# Editing an antibody Fv against a JAB domain-containing protein

The starting design is an antibody Fv whose heavy chain (HC) and light chain (LC) both rest against the target, a JAB domain-containing protein. All structures and binding outcomes here are computed predictions, not measurements.

Target sequence: MFQIEGKVEASLIMLMKDALPNEVGGIIVREREVHVLHNHSEHPHDEFLFYLSELKTAVLHYQVPLDRINEDVILWHTHPAGLIGPSRKDMQNRTPLKHHLVLTHVDGNLVPTWY

Starting design: VH: EVQLVESGGGLIQPGGSLRLSCVVSGFTSDLYTDSWIRQAPGKGLEWVSVIENAGSTDYADSVKGRFTISRDSSQNTLYLQMNSLRAEDTAVYYCARIDLFQIAWGQGTLVTVSS VL: DIQMTQSPSPLSASVGDRVTITCQASQDVSRLLNWYQQKPGKAPKLLIHDASNLAAGVPSRFSGSGSGTDFTFTISSLQPEDIATYYCQQEYKPPFTFGGGTKVEIK

Modelled complex:
């Protein structure tokens, strides 16, 4: 199981704090590269929604082959208001990607939940 | 297996209206983009409209203001409301659903606009 | 709108020939360019996505290359079942425009 640590963790904490009070999200590629996707939600305080075209552009930028996406790509977003785990909306919006990660802000730290 | 089935095509007078439906089955992802594409007899493919995963819509200039793309609350039925129809709207209309891994097309429904 | 220009159209070739179709975008579309095959009376079939990625179940004689504005689709050895019309399509931004199509025929 991939552990959120080091430079990846520092980047995710910085990104979460910079986006407050909004959710921010994106992908982590090969457990190393953190990439932000724009949140296109009309309700960004408690919802993260992205465009498929922007995800495809990111996957191409990191040169991830289609048959490697489930091995190499983690879809992540934040819960800055402290909800641990995926919301009902998150479960409804779950994608065909293998790895979904929600990162809950608790006292300046991130609590990861895989779903 | 993913299936898209269009219906609602037919013969209509210029200035008339039709609503096309596209029923999607076998699709399990919540991350997708839906489009209508048309093909006039003996002509090439023309993109008509898109509805993105976040619900935003866009249209080809030739149909803007006359056509409206939408989905039902279940998101398994895609619609194209066509108003103020013209002879140049005569075409086979295809629906397509696009996710990260595949693009699925329907078999088409014919709309004929003729006096 | 991004204009997509295909050439040649039409194209005649013999079985076994290498066939090359080009697609030029009026502005940069990165690698978000698809190639479709369409046979009469059928819906289009995706062959190549994102410039160069072969779709599942598509024979390896089909390939694509390019980025930005200039794209190439190749059939390395034309087979009788490859007679169809081929379309490029950009998916960079709406409207997601198609090329005019290239009808490939046997001499």
């Amino acid at each position: 199981m991939f552990q959120i640590e080091g430079k990846v963790e520092a980047s995710l904490i910085m990104l979460m704090k910079d986006a407050l009070p909004n959710e921010v999200g994106g992908i982590i590629v090969r457990e190393r590269e953190v990439h932000v996707l724009h949140n296109h939600s009309e309700h960004p305080h408690d919802e993260f929604l992205f465009y498929l075209s922007e995800l495809k552009t990111a996957v191409l930028h990191y040169q991830v082959p289609l048959d490697r996406i489930n091995e190499d790509v983690i879809l992540w977003h934040t819960h800055p208001a402290g909800l641990i785990g995926p919301s009902r909306k998150d479960m409804q919006n779950r994608t065909p990607l293998k790895h979904h990660l929600v990162l809950t802000h608790v006292d300046g730290n991130l609590v990861p939940t895989w779903y | 297996e993913v299936q898209l089935v269009e219906s609602g095509g037919g013969l209509i007078q210029p200035g008339g209206s039709l609503r096309l439906s596209c029923v999607v089955s076998g699709f399990t992802s919540d991350l997708y983009t839906d489009s209508w594409i048309r093909q006039a007899p003996g002509k090439g493919l023309e993109w008509v409209s898109v509805i993105e995963n976040a619900g935003s819509t866009d249209y080809a200039d030739s149909v803007k203001g006359r056509f409206t793309i939408s989905r039902d609350s279940s998101q398994n039925t895609l619609y194209l409301q066509m108003n103020s129809l013209r002879a140049e709207d005569t075409a086979v209309y295809y629906c397509a659903r696009i996710d990260l891994f595949q693009i699925a097309w329907g078999q088409g429904t014919l709309v004929t606009v003729s006096s | 709108d991004i204009q997509m220009t295909q050439s040649p159209s039409p194209l005649s070739a013999s079985v076994g020939d290498r066939v090359t179709i080009t697609c030029q975008a009026s502005q940069d579309v990165s690698r978000l360019l698809n190639w479709y095959q369409q046979k009469p009376g059928k819906a289009p079939k995706l062959l190549i996505h994102d410039a160069s990625n072969l779709a599942a179940g598509v024979p390896s004689r089909f390939s694509g290359s390019g980025s930005g504005t200039d794209f190439t689709f190749t059939i390395s050895s034309l087979q009788p079942e490859d007679i169809a019309t081929y379309y490029c399509q950009q998916e960079y931004k709406p409207p997601f425009t198609f090329g005019g199509g290239t009808k490939v025929e046997i001499k």

Residues are numbered sequentially along each chain, not by an antibody scheme. Binder residues carry HC or LC, and unprefixed residues belong to the target.

HC Leu31 lies against Phe50, Leu52 and Thr95, while CDR-H2 runs alongside Tyr51 and hydrogen bonds to the neighbouring backbone through HC Asn53. In CDR-H3, HC Leu100 and HC Phe101 cover a hydrophobic patch that includes Leu55, Ile69, Pro96 and Leu97. LC Asp50 and LC Glu91 form salt bridges with Lys56. Each mutant is compared with the baseline, the best design up to that point.

## 1. HC position 54

What does HC p.Ala54Leu do in CDR-H2?

It yields a far better predicted binder and becomes the baseline. Alanine reaches only Tyr51, whereas leucine spreads across His40, Leu49, Phe50 and Tyr51. HC Asn53 also gains contact with Tyr51, and LC Asn53 with Leu66. The longer side chain probably helps by burying nonpolar loop surface that a methyl group leaves uncovered.

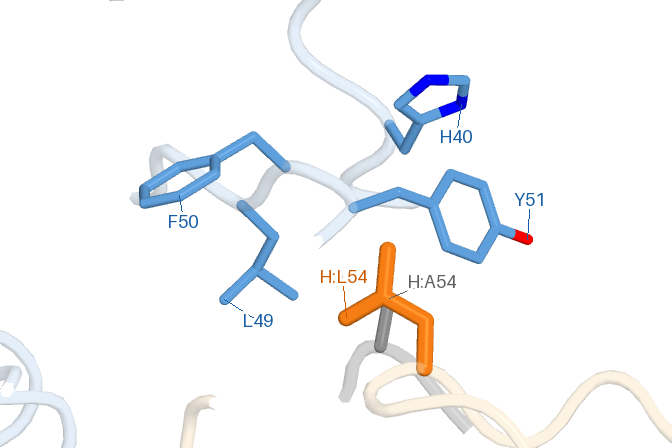
HC p.Ala54Leu, with the old side chain in gray, the new one in orange, and target His40, Leu49, Phe50 and Tyr51 in blue. Only one of the repeated predictions is pictured each time, with dashes for its possible hydrogen bonds; a bond that most other predictions lack is treated as absent in the text.

## 2. HC positions 52 and 101

How does the design fare with HC p.Glu52Phe and HC p.Phe101Leu?

The pair is predicted to be very harmful. In the baseline, HC Glu52 leans on Tyr51, and the HC Phe101 ring meets Ile69, Asn70 and Pro96. The mutant cannot be placed reliably on the target, so its contacts are unknown. Crowding in CDR-H2 and lost ring surface in CDR-H3 are both possible causes.

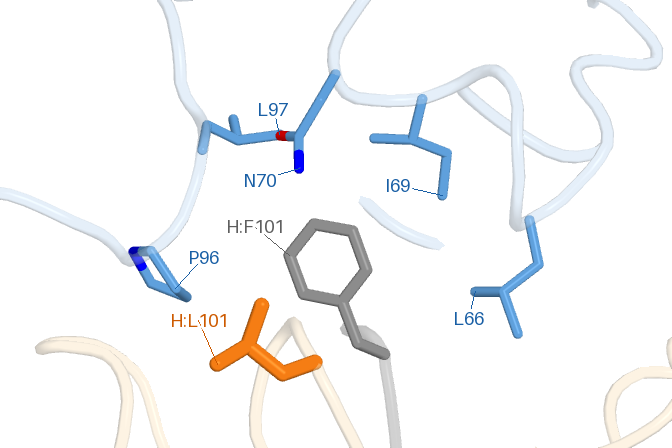
HC p.Phe101Leu overlaid on the earlier pose, near Leu66, Ile69, Asn70, Pro96 and Leu97.

## 3. HC positions 31 and 54, LC position 53

What follows from HC p.Leu31Asp, HC p.Leu54Thr and LC p.Asn53Leu?

This mutant is a much poorer predicted binder, with no dependable pose. The original HC Leu31 sits against Phe50, Leu52 and Thr95, HC Leu54 covers the loop around Phe50, and LC Asn53 touches Leu66. Replacing the leucines with shorter, polar residues plausibly weakens hydrophobic packing, though no edit is tested alone.

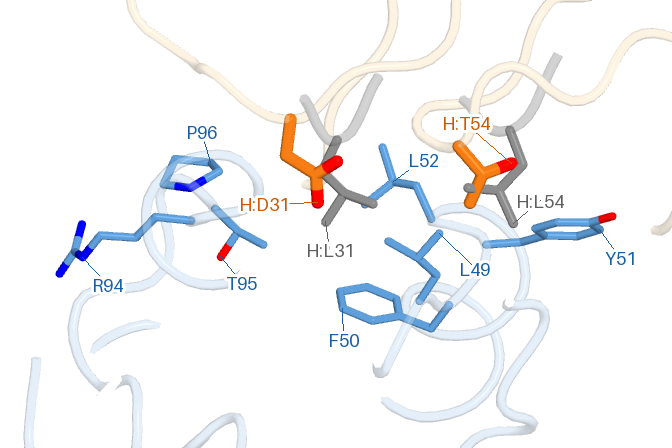
HC p.Leu31Asp and HC p.Leu54Thr, with target residues including Leu49, Phe50, Tyr51, Leu52 and Thr95.

## 4. HC position 100, LC position 91

What happens when HC p.Leu100Phe accompanies LC p.Glu91Arg?

Together they are predicted to be harmful. At the CDR-H3 site, phenylalanine keeps Leu55, Lys56 and Leu97, adds Leu52 and Pro96, and gives up Ile69. In CDR-L3, arginine forfeits glutamate's salt bridge to Lys56 and finds no lasting partner. HC Phe101 also loses Pro96, and LC Asp50 loses Leu60. A positive charge near lysine is a likely liability, but the larger ring may share the blame.

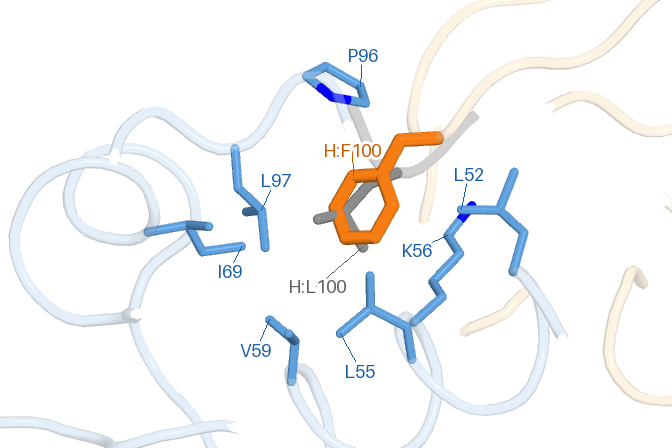
HC p.Leu100Phe among target residues including Leu52, Leu55, Lys56, Ile69, Pro96 and Leu97.

## 5. HC positions 54, 100 and 101

Where do HC p.Leu54Asp, HC p.Leu100Phe and HC p.Phe101Tyr leave the design?

They leave it a far poorer predicted binder, and its position on the target becomes uncertain. The edits put a charge where leucine covers Leu49 and Phe50, add bulk beside Leu55, and attach a hydroxyl to the ring near Ile69. Any of these could disturb a largely nonpolar fit.

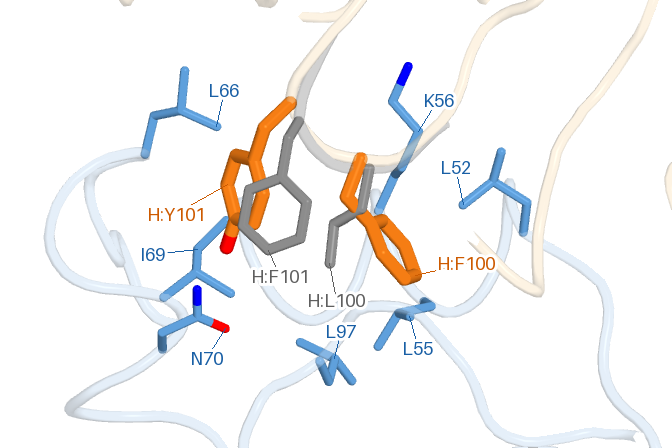
HC p.Leu100Phe and HC p.Phe101Tyr overlaid on the earlier pose, near Leu55, Lys56, Leu66, Ile69 and Leu97.

## 6. HC positions 29, 52 and 100

What is the effect of HC p.Ser29His, HC p.Glu52Leu and HC p.Leu100Ser?

The predicted effect is severely harmful, and no trustworthy complex emerges. In the baseline, HC Ser29 only grazes Arg94, Thr95 and Pro96, while HC Glu52 meets Tyr51. HC Leu100 nestles among Leu55, Lys56, Ile69 and Leu97, so a small polar serine could leave a hydrophobic gap. The other edits may contribute too.

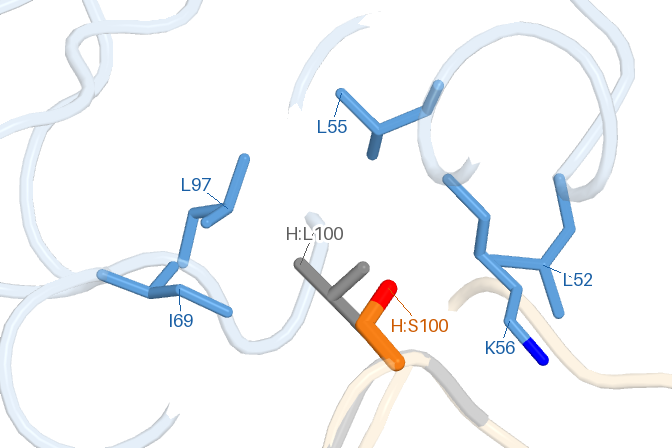
HC p.Leu100Ser overlaid on the earlier pose, beside Leu52, Leu55, Lys56, Ile69 and Leu97.

## 7. HC positions 53 and 56, LC position 50

How do HC p.Asn53Asp, HC p.Ser56Asp and LC p.Asp50Phe compare with the baseline?

They make a poorer predicted binder. HC Asp53 retains the hydrogen bond to the Leu52 backbone but loses the one to Phe50, perhaps because aspartate lacks asparagine's side-chain donor. HC Asp56 hydrogen bonds to Tyr51, which serine hardly reaches in the baseline. LC Phe50 still touches Lys56, but the salt bridge and the Leu60 contact disappear. The losses appear to outweigh the new bond.

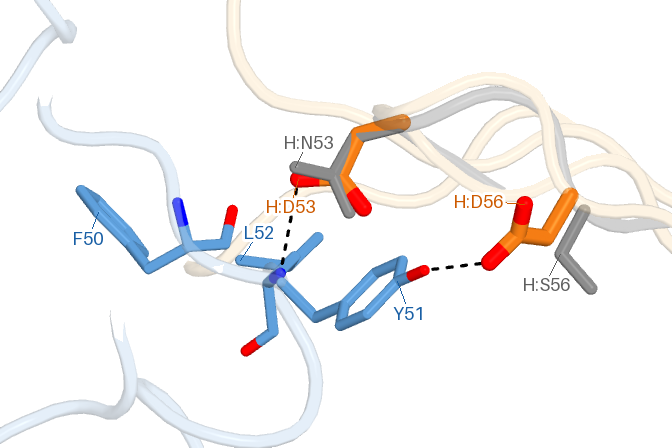
HC p.Asn53Asp and HC p.Ser56Asp beside Phe50, Tyr51 and Leu52.

## 8. HC positions 54 and 100

What comes of HC p.Leu54Asp and HC p.Leu100Phe without the edit at HC position 101?

The result is a much poorer predicted binder. The modelling again settles on no arrangement, so the tyrosine in mutant 5 is not needed for that failure. Because mutant 4 holds a pose with HC Phe100, suspicion falls mainly on HC Asp54, whose charge would be costly to bury against Leu49 and Phe50.

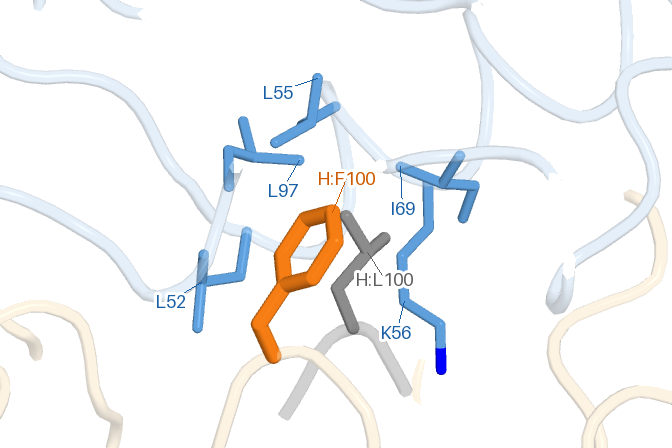
HC p.Leu100Phe with Leu52, Leu55, Lys56, Ile69 and Leu97.

## 9. HC position 54

How does HC p.Leu54Phe perform alone?

It is predicted to be harmful. The ring keeps Leu49 and Phe50 and reaches Asn93, but lets go of His40 and Tyr51. HC Asn53 loses its Tyr51 contact as well. Hydrophobicity alone seems insufficient, and a broad, rigid ring probably fits this loop less well than leucine.

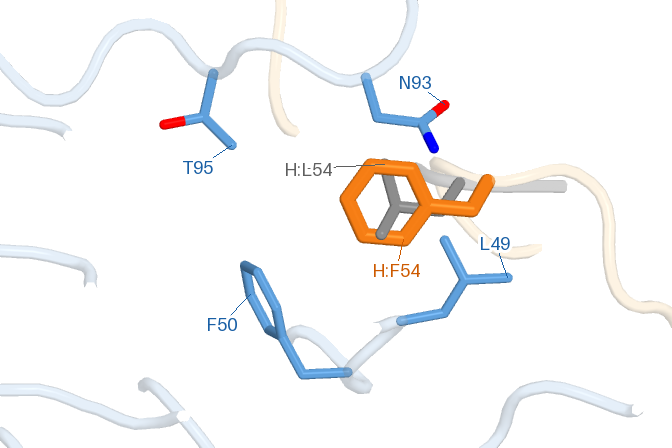
HC p.Leu54Phe with the old binder overlaid on the new pose, near Leu49, Phe50, Asn93 and Thr95.

## 10. HC position 54

And what about HC p.Leu54Met?

This edit is predicted to be harmless, with no clear gain, so leucine stays. Methionine covers the same His40, Leu49, Phe50 and Tyr51, although HC Leu100 loses contact with Lys56. A flexible, nonpolar side chain of about leucine's size apparently serves equally well.

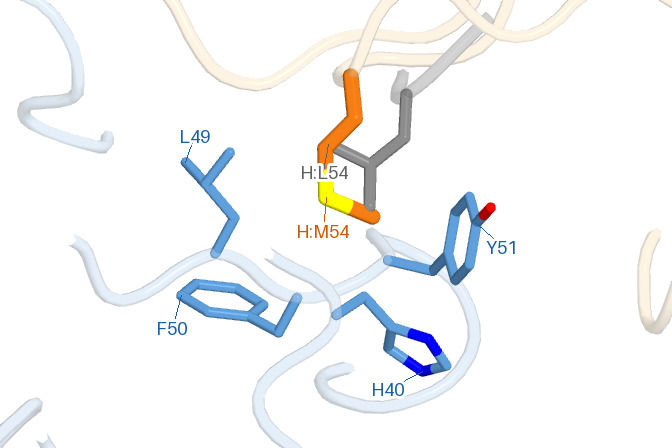
HC p.Leu54Met against His40, Leu49, Phe50 and Tyr51.

## 11. HC position 52, LC position 31

What does pairing HC p.Glu52Asp with LC p.Arg31Gly do?

The pairing is predicted to be helpful, and both edits enter the baseline. The shorter acid still meets Tyr51, while glycine in CDR-L1 gives up most of arginine's contact with Leu60. HC Leu54 loses His40, and HC Leu100 loses Lys56. These contacts do not explain the gain, though removing a positive charge from the vicinity of Lys56 might help.

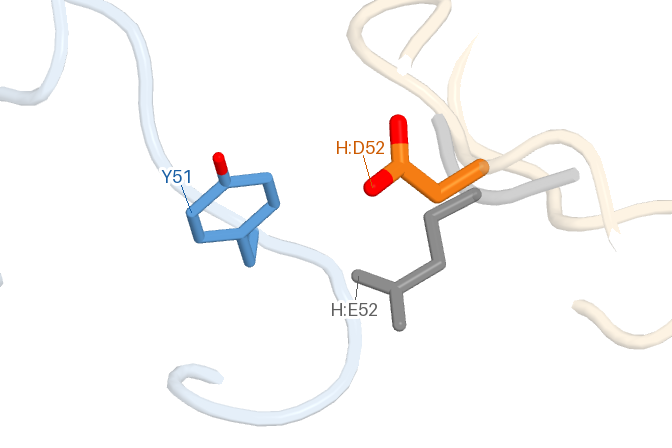
HC p.Glu52Asp next to Tyr51.

## 12. HC positions 29, 54 and 100

How does a mutant carrying HC p.Ser29Thr, HC p.Leu54His and HC p.Leu100Arg fare?

It is a far poorer predicted binder and lacks a credible pose. In this baseline, HC Ser29 touches Pro96, HC Leu54 lies along Leu49, Phe50 and Tyr51, and HC Leu100 meets Leu55, Ile69 and Leu97. Threonine is a modest change. A polar ring on the loop, or a positive charge in the hydrophobic patch near Lys56, is the likelier cause.

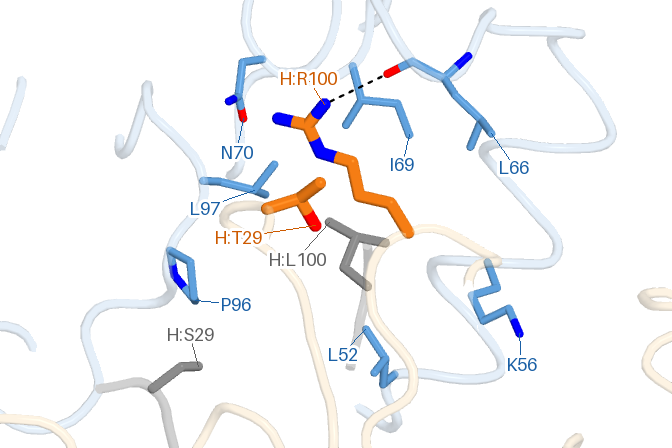
HC p.Leu100Arg and HC p.Ser29Thr, with target residues including Leu52, Lys56, Ile69, Pro96 and Leu97.

## 13. HC position 32, LC position 92

What changes with HC p.Tyr32Phe and LC p.Tyr92Phe?

Very little: the edits are predicted to be harmless but bring no advantage, and neither is kept. Before and after, the HC ring merely brushes Leu52 and the LC ring Ser53. HC Leu100 regains contact with Lys56. The tyrosine hydroxyls seem dispensable at these peripheral sites.

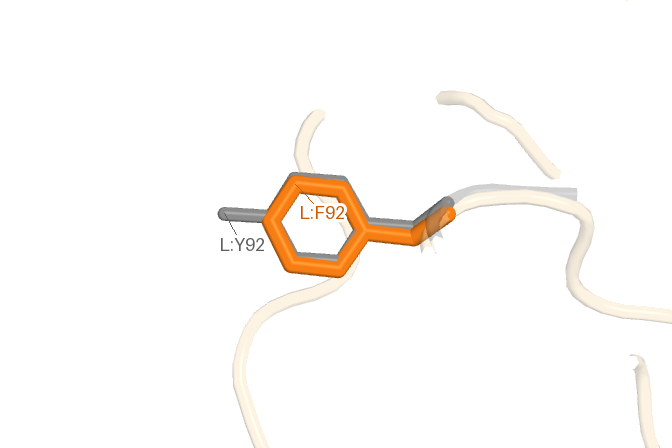
LC p.Tyr92Phe, with no target residue close enough to be drawn.

## 14. HC positions 30 and 32, LC position 96

What results from HC p.Asp30Asn, HC p.Tyr32Val and LC p.Phe96Tyr?

A better predicted binder results, and all three edits are carried forward. In CDR-H1, aspartate only skims Gln92 and Asn93, whereas asparagine hydrogen bonds to the Gln92 backbone. HC Val32 remains marginal to Leu52, and LC position 96 has no persistent target contact with either ring. The amide's ability to donate a hydrogen bond is a plausible explanation, but indirect effects of the other edits cannot be excluded.

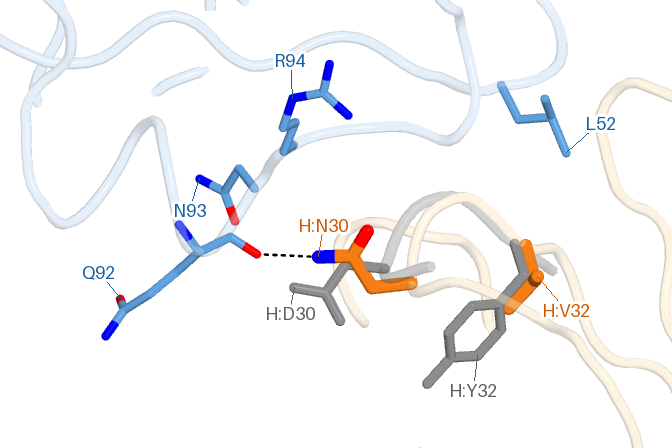
HC p.Asp30Asn and HC p.Tyr32Val, with Leu52, Gln92, Asn93 and Arg94.

## 15. HC positions 30 and 54, LC position 92

How does the design respond to HC p.Asn30Tyr, HC p.Leu54Tyr and LC p.Tyr92Gln?

This combination is predicted to be very harmful, leaving the binding arrangement unresolved. It replaces the asparagine bonded to Gln92, the leucine covering Leu49 through Tyr51, and a tyrosine on the fringe of Ser53 and Thr57. Mutant 9 makes the ring at HC position 54 a reasonable suspect, without establishing it as the cause.

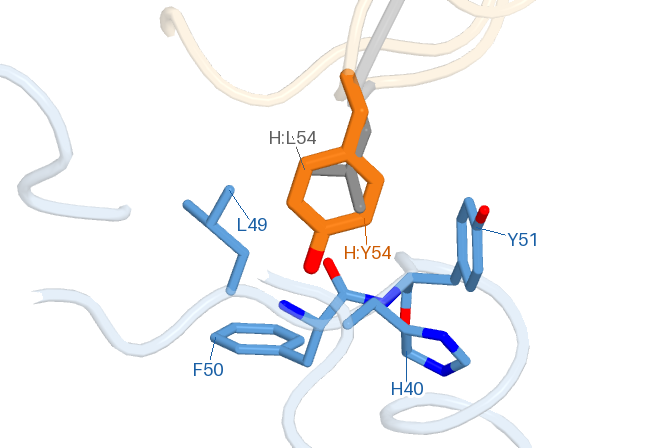
HC p.Leu54Tyr overlaid on the earlier pose, beside His40, Leu49, Phe50 and Tyr51.

## 16. HC position 33, LC positions 53 and 91

What do HC p.Thr33Ile, LC p.Asn53Trp and LC p.Glu91Tyr do together?

They give a better predicted binder, which becomes the baseline. Isoleucine turns threonine's glancing contact with Leu52 into close packing. In CDR-L2, tryptophan spans Val59, Leu60, Leu66 and Ile69, where asparagine scarcely reaches Leu66. LC Tyr91 replaces a salt bridge by lying along Lys56 and hydrogen bonding to it, and the backbones of HC Asp99 and HC Leu100 now bond to that lysine too.

In exchange, HC Leu100 loses Ile69, LC Leu32 loses Leu60, and LC His49 loses Leu66. Wider hydrophobic coverage and new bonds to Lys56 probably outweigh these losses, though credit cannot be divided among the edits.

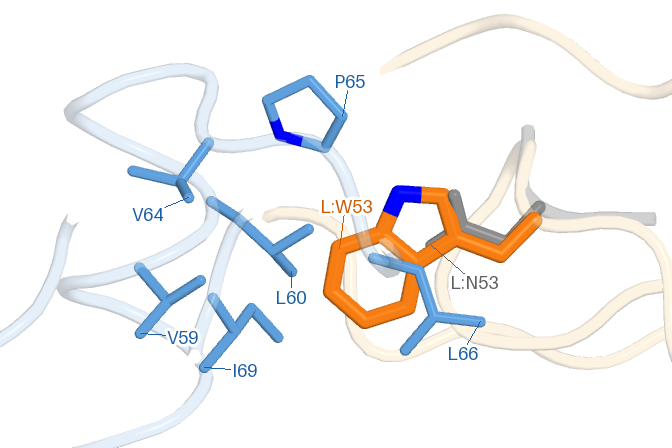
LC p.Asn53Trp with Val59, Leu60, Val64, Pro65, Leu66 and Ile69.

## The final design

Mutant 16 is the best design overall, with a confidently modelled interface, and is a far better predicted binder than the start. It accumulates the edits of mutants 1, 11, 14 and 16.

Final design: VH: EVQLVESGGGLIQPGGSLRLSCVVSGFTSNLVIDSWIRQAPGKGLEWVSVIDNLGSTDYADSVKGRFTISRDSSQNTLYLQMNSLRAEDTAVYYCARIDLFQIAWGQGTLVTVSS VL: DIQMTQSPSPLSASVGDRVTITCQASQDVSGLLNWYQQKPGKAPKLLIHDASWLAAGVPSRFSGSGSGTDFTFTISSLQPEDIATYYCQQYYKPPYTFGGGTKVEIK

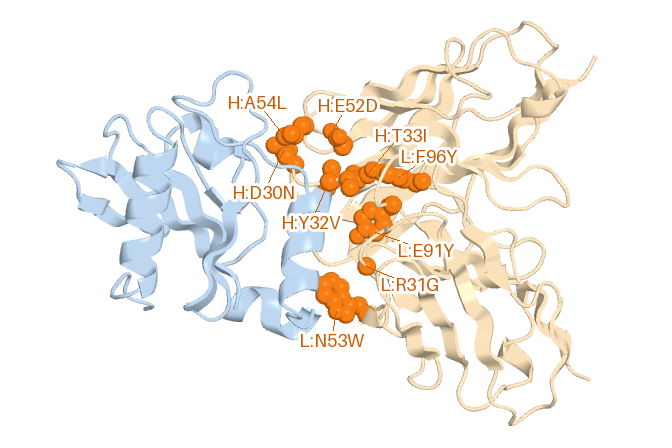
The final complex, with the target in pale blue, the binder in pale orange, and side chains that differ from the start as orange spheres.

## What this target wants

The predictions favor nonpolar coverage of the target's hydrophobic surfaces. The clearest case is HC position 54, where leucine or methionine suits Leu49, Phe50 and Tyr51 better than alanine or phenylalanine. Evidence elsewhere comes from combined edits and modelled contacts. It supports HC Leu31 and HC Ile33 around Leu52, HC Leu100 against Leu55 and Leu97, HC Phe101 over Ile69 and Pro96, and a large aromatic at LC position 53 across Val59, Leu60 and Leu66.

The favored polar groups have definite partners. HC Asn53 bonds to the Phe50 and Leu52 backbone, while Lys56 is held by LC Asp50, LC Tyr91 and the CDR-H3 backbone. A short acid at HC position 52 and an amide at HC position 30 also appear in improved designs.

The predictions argue against rings at HC position 54, polar or charged replacements for the leucines at HC positions 31, 54 and 100, and removing a salt bridge to Lys56 without giving that lysine other polar partners.